The binder covers a mostly helical surface of its target, a DUF4180 domain-containing protein, where hydrophobic side chains lie among charged and polar ones. The binder is a helical miniprotein of 76 residues.

Target sequence: MTNHYVHEVNGEQITVFTSKETVIDNPQLFLDIIFNLPTEKIVLYKENLHESFFDLKSGVAGELLQKIVNYSMSLGIVGDFSVYQSKSLRDFIYESNKSNRIVFVSTLEEALDRLSR

Starting binder: NEEEEEEEEEEEIIEEILRRLSEIDEAYERNGEFSEEAIQRFLNYVEEVTEKEGLEGLIPLAIFILNLRLERRRRR

The two are predicted to dock like this:
């Protein structure tokens, strides 16, 4: 019944969103979910994001991620990103991964580590 | 093929955006602060190129990347 849990690592409290059936397909749903979670550091799974997020010209990724940063939150997205062949998407992920604010990583453990630094 | 050509166009625009961000970085290294004029010129470029090519959806992406760079610099 619970759609998230809070994990403590390195003194930081990080919320992991666990609802497998939830697919976020619009900005308002994204904000409603994220801003109702109990901590400022959030982990989502790639499968929670509609494919439009990964279509850069849609504007979805830029809009949503900028709001996370603007509200002083942090987000880890866990999944297999090697399936994407687009250079622009790879460059975007690379740029985001230069910081610990918005990270695209392959494992939950790595997301928790990056967000707790 | 048509899909491959579209990806190459997007990549070229993103690469040019990143190149122009390097100019903003260089101005910061030289002056110790970000130039509001240089940032405005970058934003005008992004708006112009995306409107001309019908890629307005890239505007939020460019703003996000710019803000990540600005945030990193200000944490010094």
């Amino acid at each position: 019944m619970t759609n998230h849990y809070v994990h403590e690592v390195n003194g930081e409290q990080i919320t992991v969103f666990t609802s497998k059936e939830t697919v976020i397909d619009n900005p308002q749903l994204f904000l409603d979910i994220i801003f109702n979670l109990p901590t400022e550091k959030i982990v989502l799974y790639k499968e929670n994001l509609h494919e439009s997020f990964f279509d850069l010209k849609s504007g979805v990724a830029g809009e949503l991620l900028q709001k996370i940063v603007n509200y002083s939150m942090s987000l880890g997205i866990v999944g297999d990103f090697s399936v994407y062949q687009s250079k622009s998407l790879r460059d975007f992920i690379y740029e985001s991964n230069k910081s610990n604010r918005i990270v695209f990583v392959s494992t939950l453990e790595e997301a928790l580590d990056r967000l707790s630094r | 093929n048509e899909e491959e050509e579209e990806e190459e166009e997007e990549e070229e625009i993103i690469e040019e955006i990143l190149r122009r961000l390097s100019e903003i970085d260089e101005a910061y290294e030289r002056n110790g602060e970000f130039s509001e004029e240089a940032i405005q010129r970058f934003l005008n470029y992004v708006e112009e190129v995306t409107e001309k090519e019908g890629l307005e959806g890239l505007i939020p992406l460019a703003i996000f990347i710019l803000n990540l760079r600005l945030e990193r610099r200000r944490r010094r």

At the outset, binder helix 3 lies against the target's Leu56, Leu65, Val69, Phe92 and Ile102, while helix 1 meets its Lys57, Lys87, Ser88 and Glu95. All structures and outcomes here are computed predictions, and real binding may differ. Each variant is built on the template, meaning the best design so far.

One would expect the F64W variant, compared with the starting template, to bind the target more weakly. Binder Phe64, in helix 3, nestles among the target's Leu65, Gln66, Val69, Phe92 and Ile102. With tryptophan, the binder cannot be placed reliably, so the new contacts are unknown. The larger ring may not fit this mostly hydrophobic site, and phenylalanine stays.

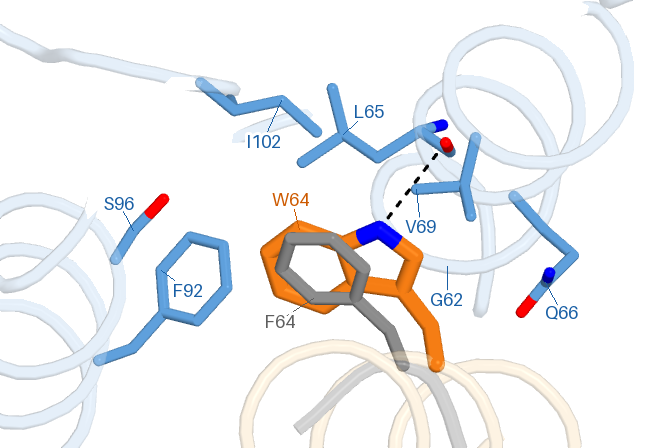
F64W, with the old side chain gray, the new one orange and target residues blue, including Leu65, Val69, Phe92 and Ile102. Dashes in these pictures mark polar contacts in a single prediction; the discussion ignores those that don't recur across predictions.

Variant V49L, modelled against the target: a large gain in predicted affinity. Neither side chain at this helix 2 position keeps contact with the target. Elsewhere, binder Leu61 gains contact with target Gly62, and binder Glu10 trades its salt bridge to target Lys57 for packing against target Ser88. These shifts do not readily explain so large a gain, though leucine might adjust how the binder's helices fit together. V49L becomes the template.

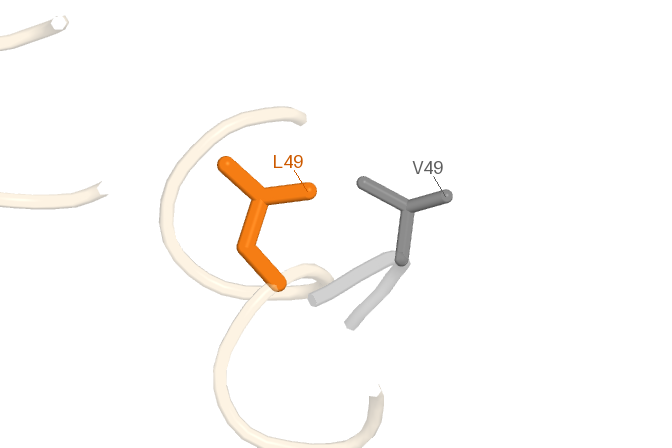
V49L, with no target residue near enough to be drawn.

The L61I variant shows improved predicted binding to the target. Binder Leu61, in helix 3, touches the target's Leu56, Gly62 and Phe92. Isoleucine keeps these and adds target Ala61, while neighbouring binder Pro60 reaches target Gly59. The two side chains are equal in size, so branching closer to the backbone probably gives a snugger fit. The swap is carried forward.

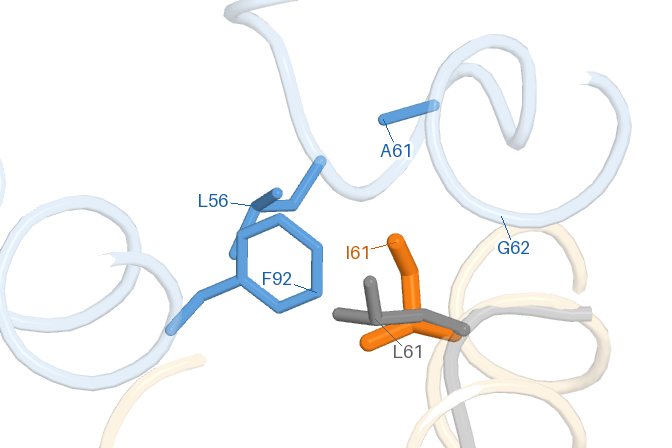
L61I beside target Leu56, Ala61, Gly62 and Phe92.

One would expect E6S/E10L/I65F to bind more weakly than the template. In binder helix 1, Ser6 hydrogen-bonds to target Lys57, where glutamate only packed. Binder Leu10 touches the target's Lys57 and Ser88 but cannot make Glu10's hydrogen bond to that serine. In helix 3, Phe65 reaches beyond isoleucine's partner, target Phe92, to target Glu95 and Ser96, yet binder Asn67 loses its hydrogen bond to target Gln66. The lost bonds may outweigh the added packing, but no single swap can be blamed. None is kept.

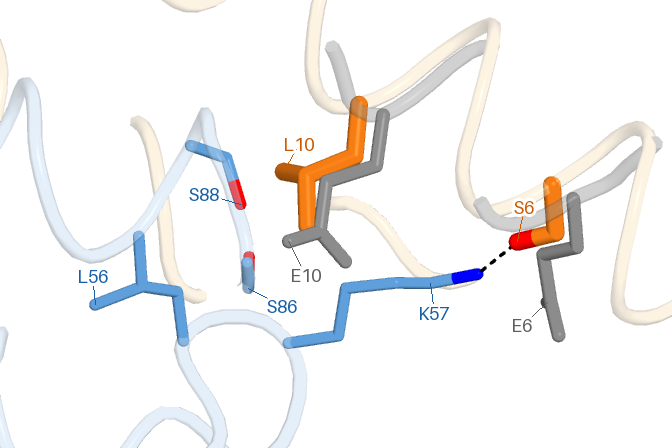
E10L and E6S near target Leu56, Lys57, Ser86 and Ser88.

Variant L18E/F64V/R69L, set against the target: little change in computed affinity. Binder Glu18 puts a negative charge beside the target's acidic Asp91 and Glu95, where leucine rested. Binder Val64 touches target Leu65 and Gln66 but lacks the ring's reach to Val69, Phe92 and Ile102, and R69L removes a salt bridge to target Glu95. Meanwhile, binder Asn67 and Leu68 pick up target Val69 and Ile102, respectively. That may compensate in part, though the contacts do not fully explain the tolerance. The template stands.

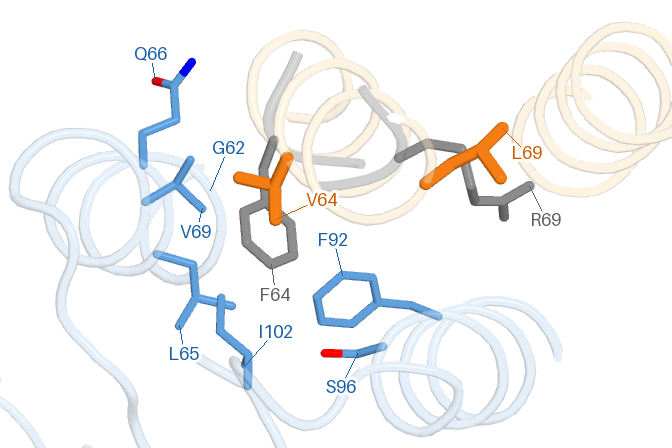
F64V and R69L, with target residues including Leu65, Gln66, Val69 and Phe92.

The P60E variant shows greatly reduced predicted binding. Binder Pro60, early in helix 3, sits against the target's Gly59 and Gly62. Glutamate retains only Gly62, and binder Glu6 and Leu55 both let go of target Lys57. Glycines leave the target's backbone exposed, and a compact, rigid ring plausibly suits that surface better than a long, polar side chain. Proline stays.

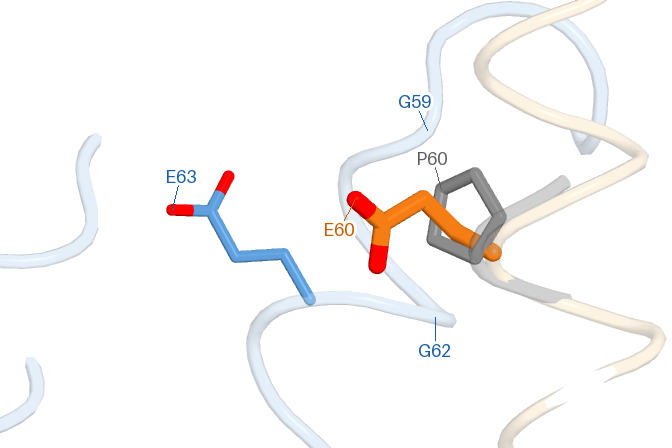
P60E facing target Gly59, Gly62 and Glu63.

One would expect E6G/N67Q/E71R to bind about as tightly as the template. Binder Gly6 gives up contact with target Lys57, and binder Gln67 only grazes target Gln66, to which asparagine was hydrogen-bonded. Binder Arg71 touches target Val69 but replaces a salt bridge to target Arg101 with a like-charge pairing. Gains elsewhere, including a hydrogen bond from the backbone of binder Pro60 to target Gln66, may balance these losses. The swaps are left behind.

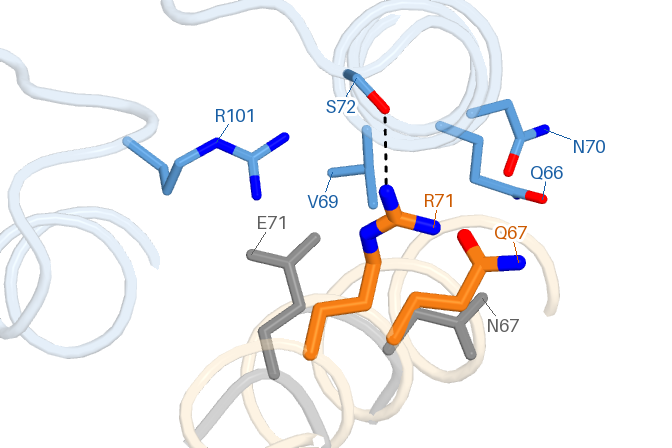
E71R and N67Q near target Gln66, Val69, Asn70 and Arg101.

Variant E10K, modelled against the target: a large loss in predicted affinity. Binder Glu10 lies near target Asp55, so reversing its charge might look helpful. However, lysine merely rests against target Lys57, another positive residue, and gives up the hydrogen bond to target Ser88. Binder Glu11 takes over bonding to that serine but leaves target Lys87, and binder Leu18 leaves target Glu95. Glutamate may therefore help hold helix 1 in position, and it is retained.

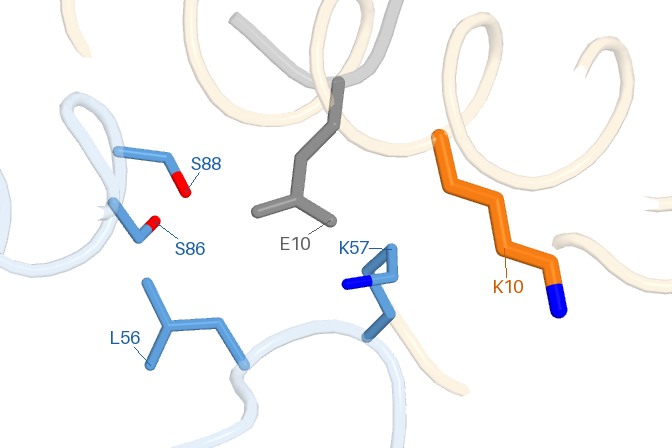
E10K alongside target Leu56, Lys57, Ser86 and Ser88.

The I63K/I65L/N67L variant shows improved binding in the prediction. All three swaps lie in helix 3. Binder position 63 only brushes target Gln66 before and after, and position 65 keeps its contact with target Phe92. Binder Leu67 forfeits asparagine's hydrogen bond but lies against both Gln66 and Val69 of the target, while the backbone of binder Pro60 now bonds to that glutamine. Binder Glu71 exchanges its salt bridge to target Arg101 for contact with target Val69. Fuller cover of this valine could explain the gain, although no swap is tested alone. All three enter the template.

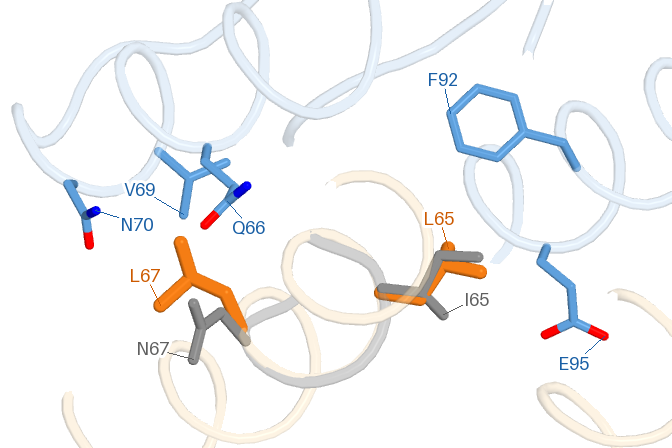
N67L and I65L with target Gln66, Val69, Asn70, Phe92 and Glu95.

One would expect the G57A variant to bind more weakly than this template. Binder Gly57, near the start of helix 3, skims the target from Leu56 to Gly59. Alanine presses against target Lys57, while binder Pro60 loses the target's Gly59 and Glu63. Even a methyl group may be enough to prop this end of the helix away from the surface. Glycine stays.

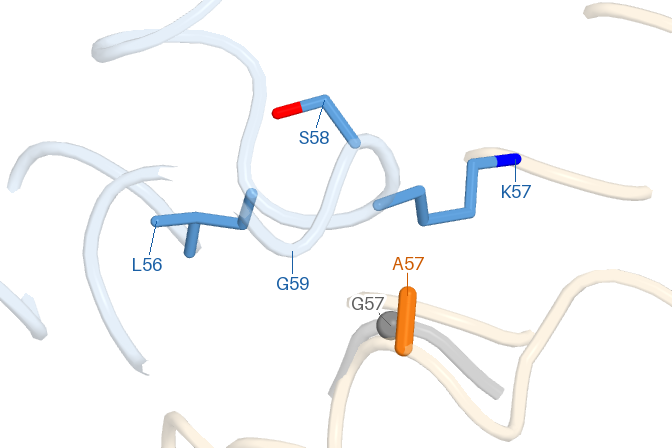
G57A next to target Leu56, Lys57, Ser58 and Gly59.

Variant L18H/P60Q/I61Y, set against the target: a large loss in computed affinity. Each new binder residue keeps its predecessor's target partners: Glu95 for His18, Gly59, Gly62, Glu63 and Gln66 for Gln60, and Leu56 and Phe92 for Tyr61. Binder Gln60 even adds a hydrogen bond to target Gln66. Farther off, however, binder Glu10 loses its hold on target Ser88. The bulkier side chains may shift the binder, but their own contacts do not explain the drop or single out a cause. The template is unchanged.

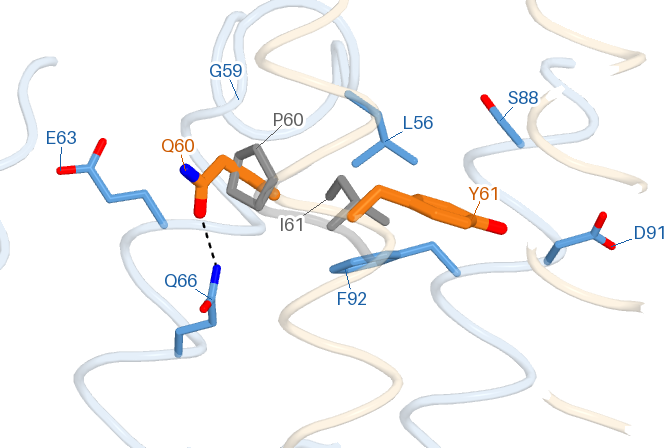
P60Q and I61Y among target residues including Leu56, Gly59, Gln66 and Phe92.

The L68N variant shows essentially unchanged predicted binding. Binder Leu68, in helix 3, leans on target Arg101, whereas asparagine forms hydrogen bonds with it. Arginine offers both a hydrocarbon stem and polar groups, so one kind of contact may stand in for the other. The template keeps leucine.

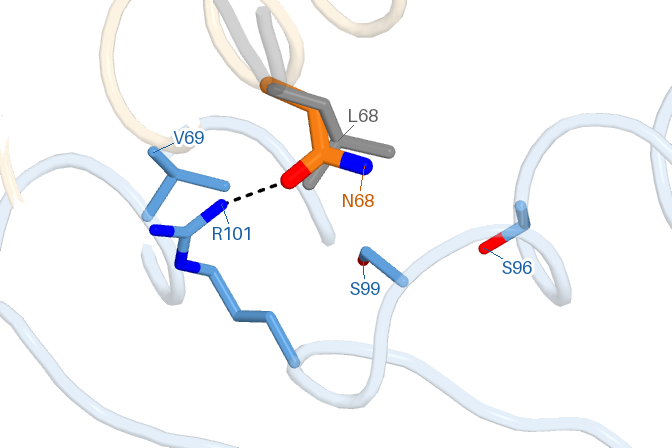
L68N near target Val69, Ser96, Ser99 and Arg101.

One would expect I14V to bind about as tightly as the template. Binder Ile14, in helix 1, makes only glancing contact with the target's Leu56, Ser88 and Asp91, and valine settles against Ser88. Isoleucine's extra carbon seems to contribute little here. The swap is not adopted.

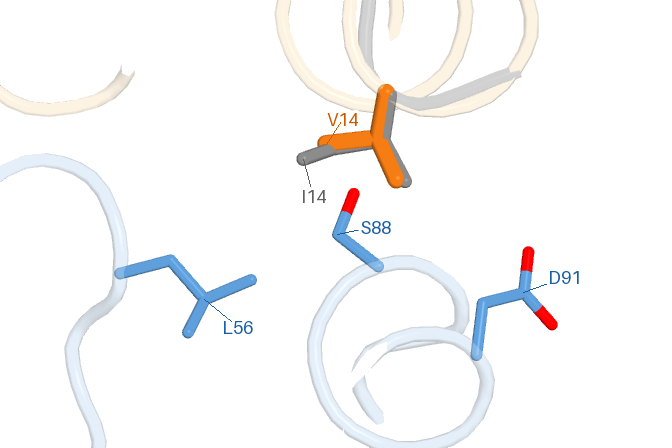
I14V opposite target Leu56, Ser88 and Asp91.

Variant E15D, modelled against the target: no appreciable change in predicted affinity. Either acid at this helix 1 position forms a salt bridge with target Lys87, although aspartate also lies close to the like-charged target Asp91. Preserving the bridge may be why the shorter side chain is tolerated. Glutamate remains.

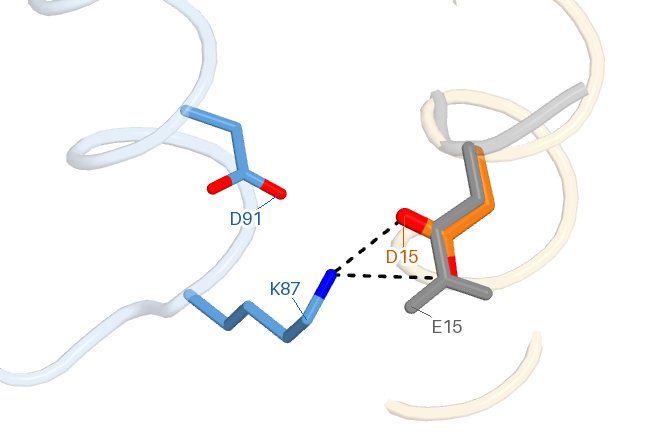
E15D with target Lys87 and Asp91.

The E10M/G57S/L68R variant shows greatly reduced computed binding. Binder Met10 touches target Lys57 instead of hydrogen-bonding to target Ser88, and binder Arg68 brings a positive charge against target Arg101, where leucine was neutral. Binder Ser57, like glycine, hardly meets the target, but its neighbours Leu55 and Leu58 lose target Lys57, and Leu58 also loses target Leu56. The result echoes earlier swaps at positions 10 and 57, though the contributions cannot be separated. None is carried forward.

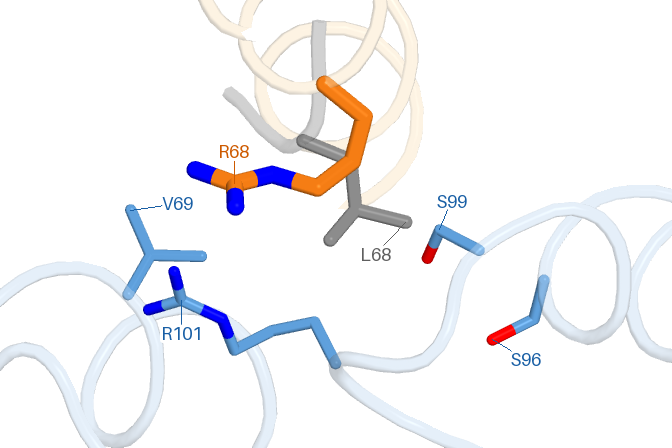
L68R beside target Val69, Ser96, Ser99 and Arg101.

One would expect the E71D variant to bind much as the template does. Like glutamate, aspartate at this helix 3 position touches target Val69, and it also forms a salt bridge with target Arg101. Such a bridge may add little at the rim of an interface, where water competes for both charges. The template stands.

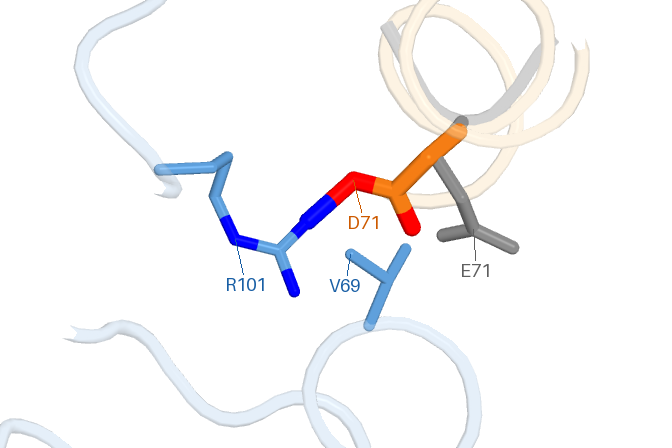
E71D with target Val69 and Arg101.

The best design overall carries V49L/L61I/I63K/I65L/N67L. It is predicted to bind far better than the starting binder, with a confidently modelled interface.

Final binder: NEEEEEEEEEEEIIEEILRRLSEIDEAYERNGEFSEEAIQRFLNYVEELTEKEGLEGLIPIAKFLLLLRLERRRRR

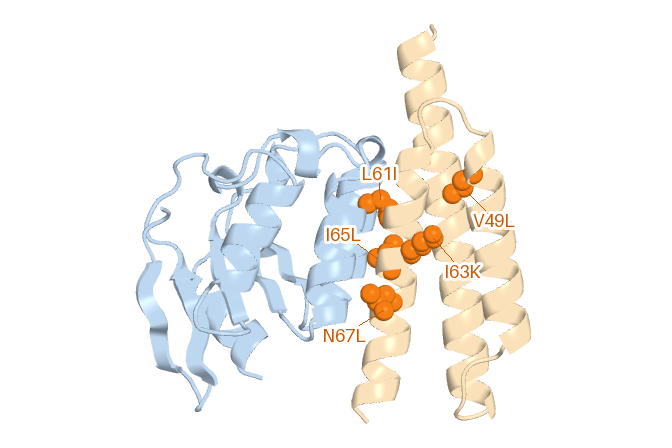
The whole final complex, with the target pale blue, the binder pale orange and the side chains that differ from the start as orange spheres.

Against this target, the predictions favor a closely fitted hydrophobic face on binder helix 3. It places Ile61 on the target's Leu56 and Phe92, Phe64 among the target's Leu65, Val69, Phe92 and Ile102, and leucines at 65 and 67 on target Phe92 and Val69. Those leucines are supported only as a set with binder Lys63, and valine at 64 is tolerated in one combination. Behind the interface, leucine is strongly preferred to valine at binder position 49. Where helix 3 begins, the predictions favor the compact Gly57 and Pro60. On helix 1, they favor Glu10 hydrogen-bonded to target Ser88 and accept either acid at position 15, facing target Lys87.

Binder positions 14, 68 and 71 tolerate the modest swaps tried there. The predictions argue against tryptophan at 64, added bulk at 57, long polar side chains at 60 and the replacement of Glu10. On this surface, they appear to reward close fit more than an extra hydrogen bond or salt bridge.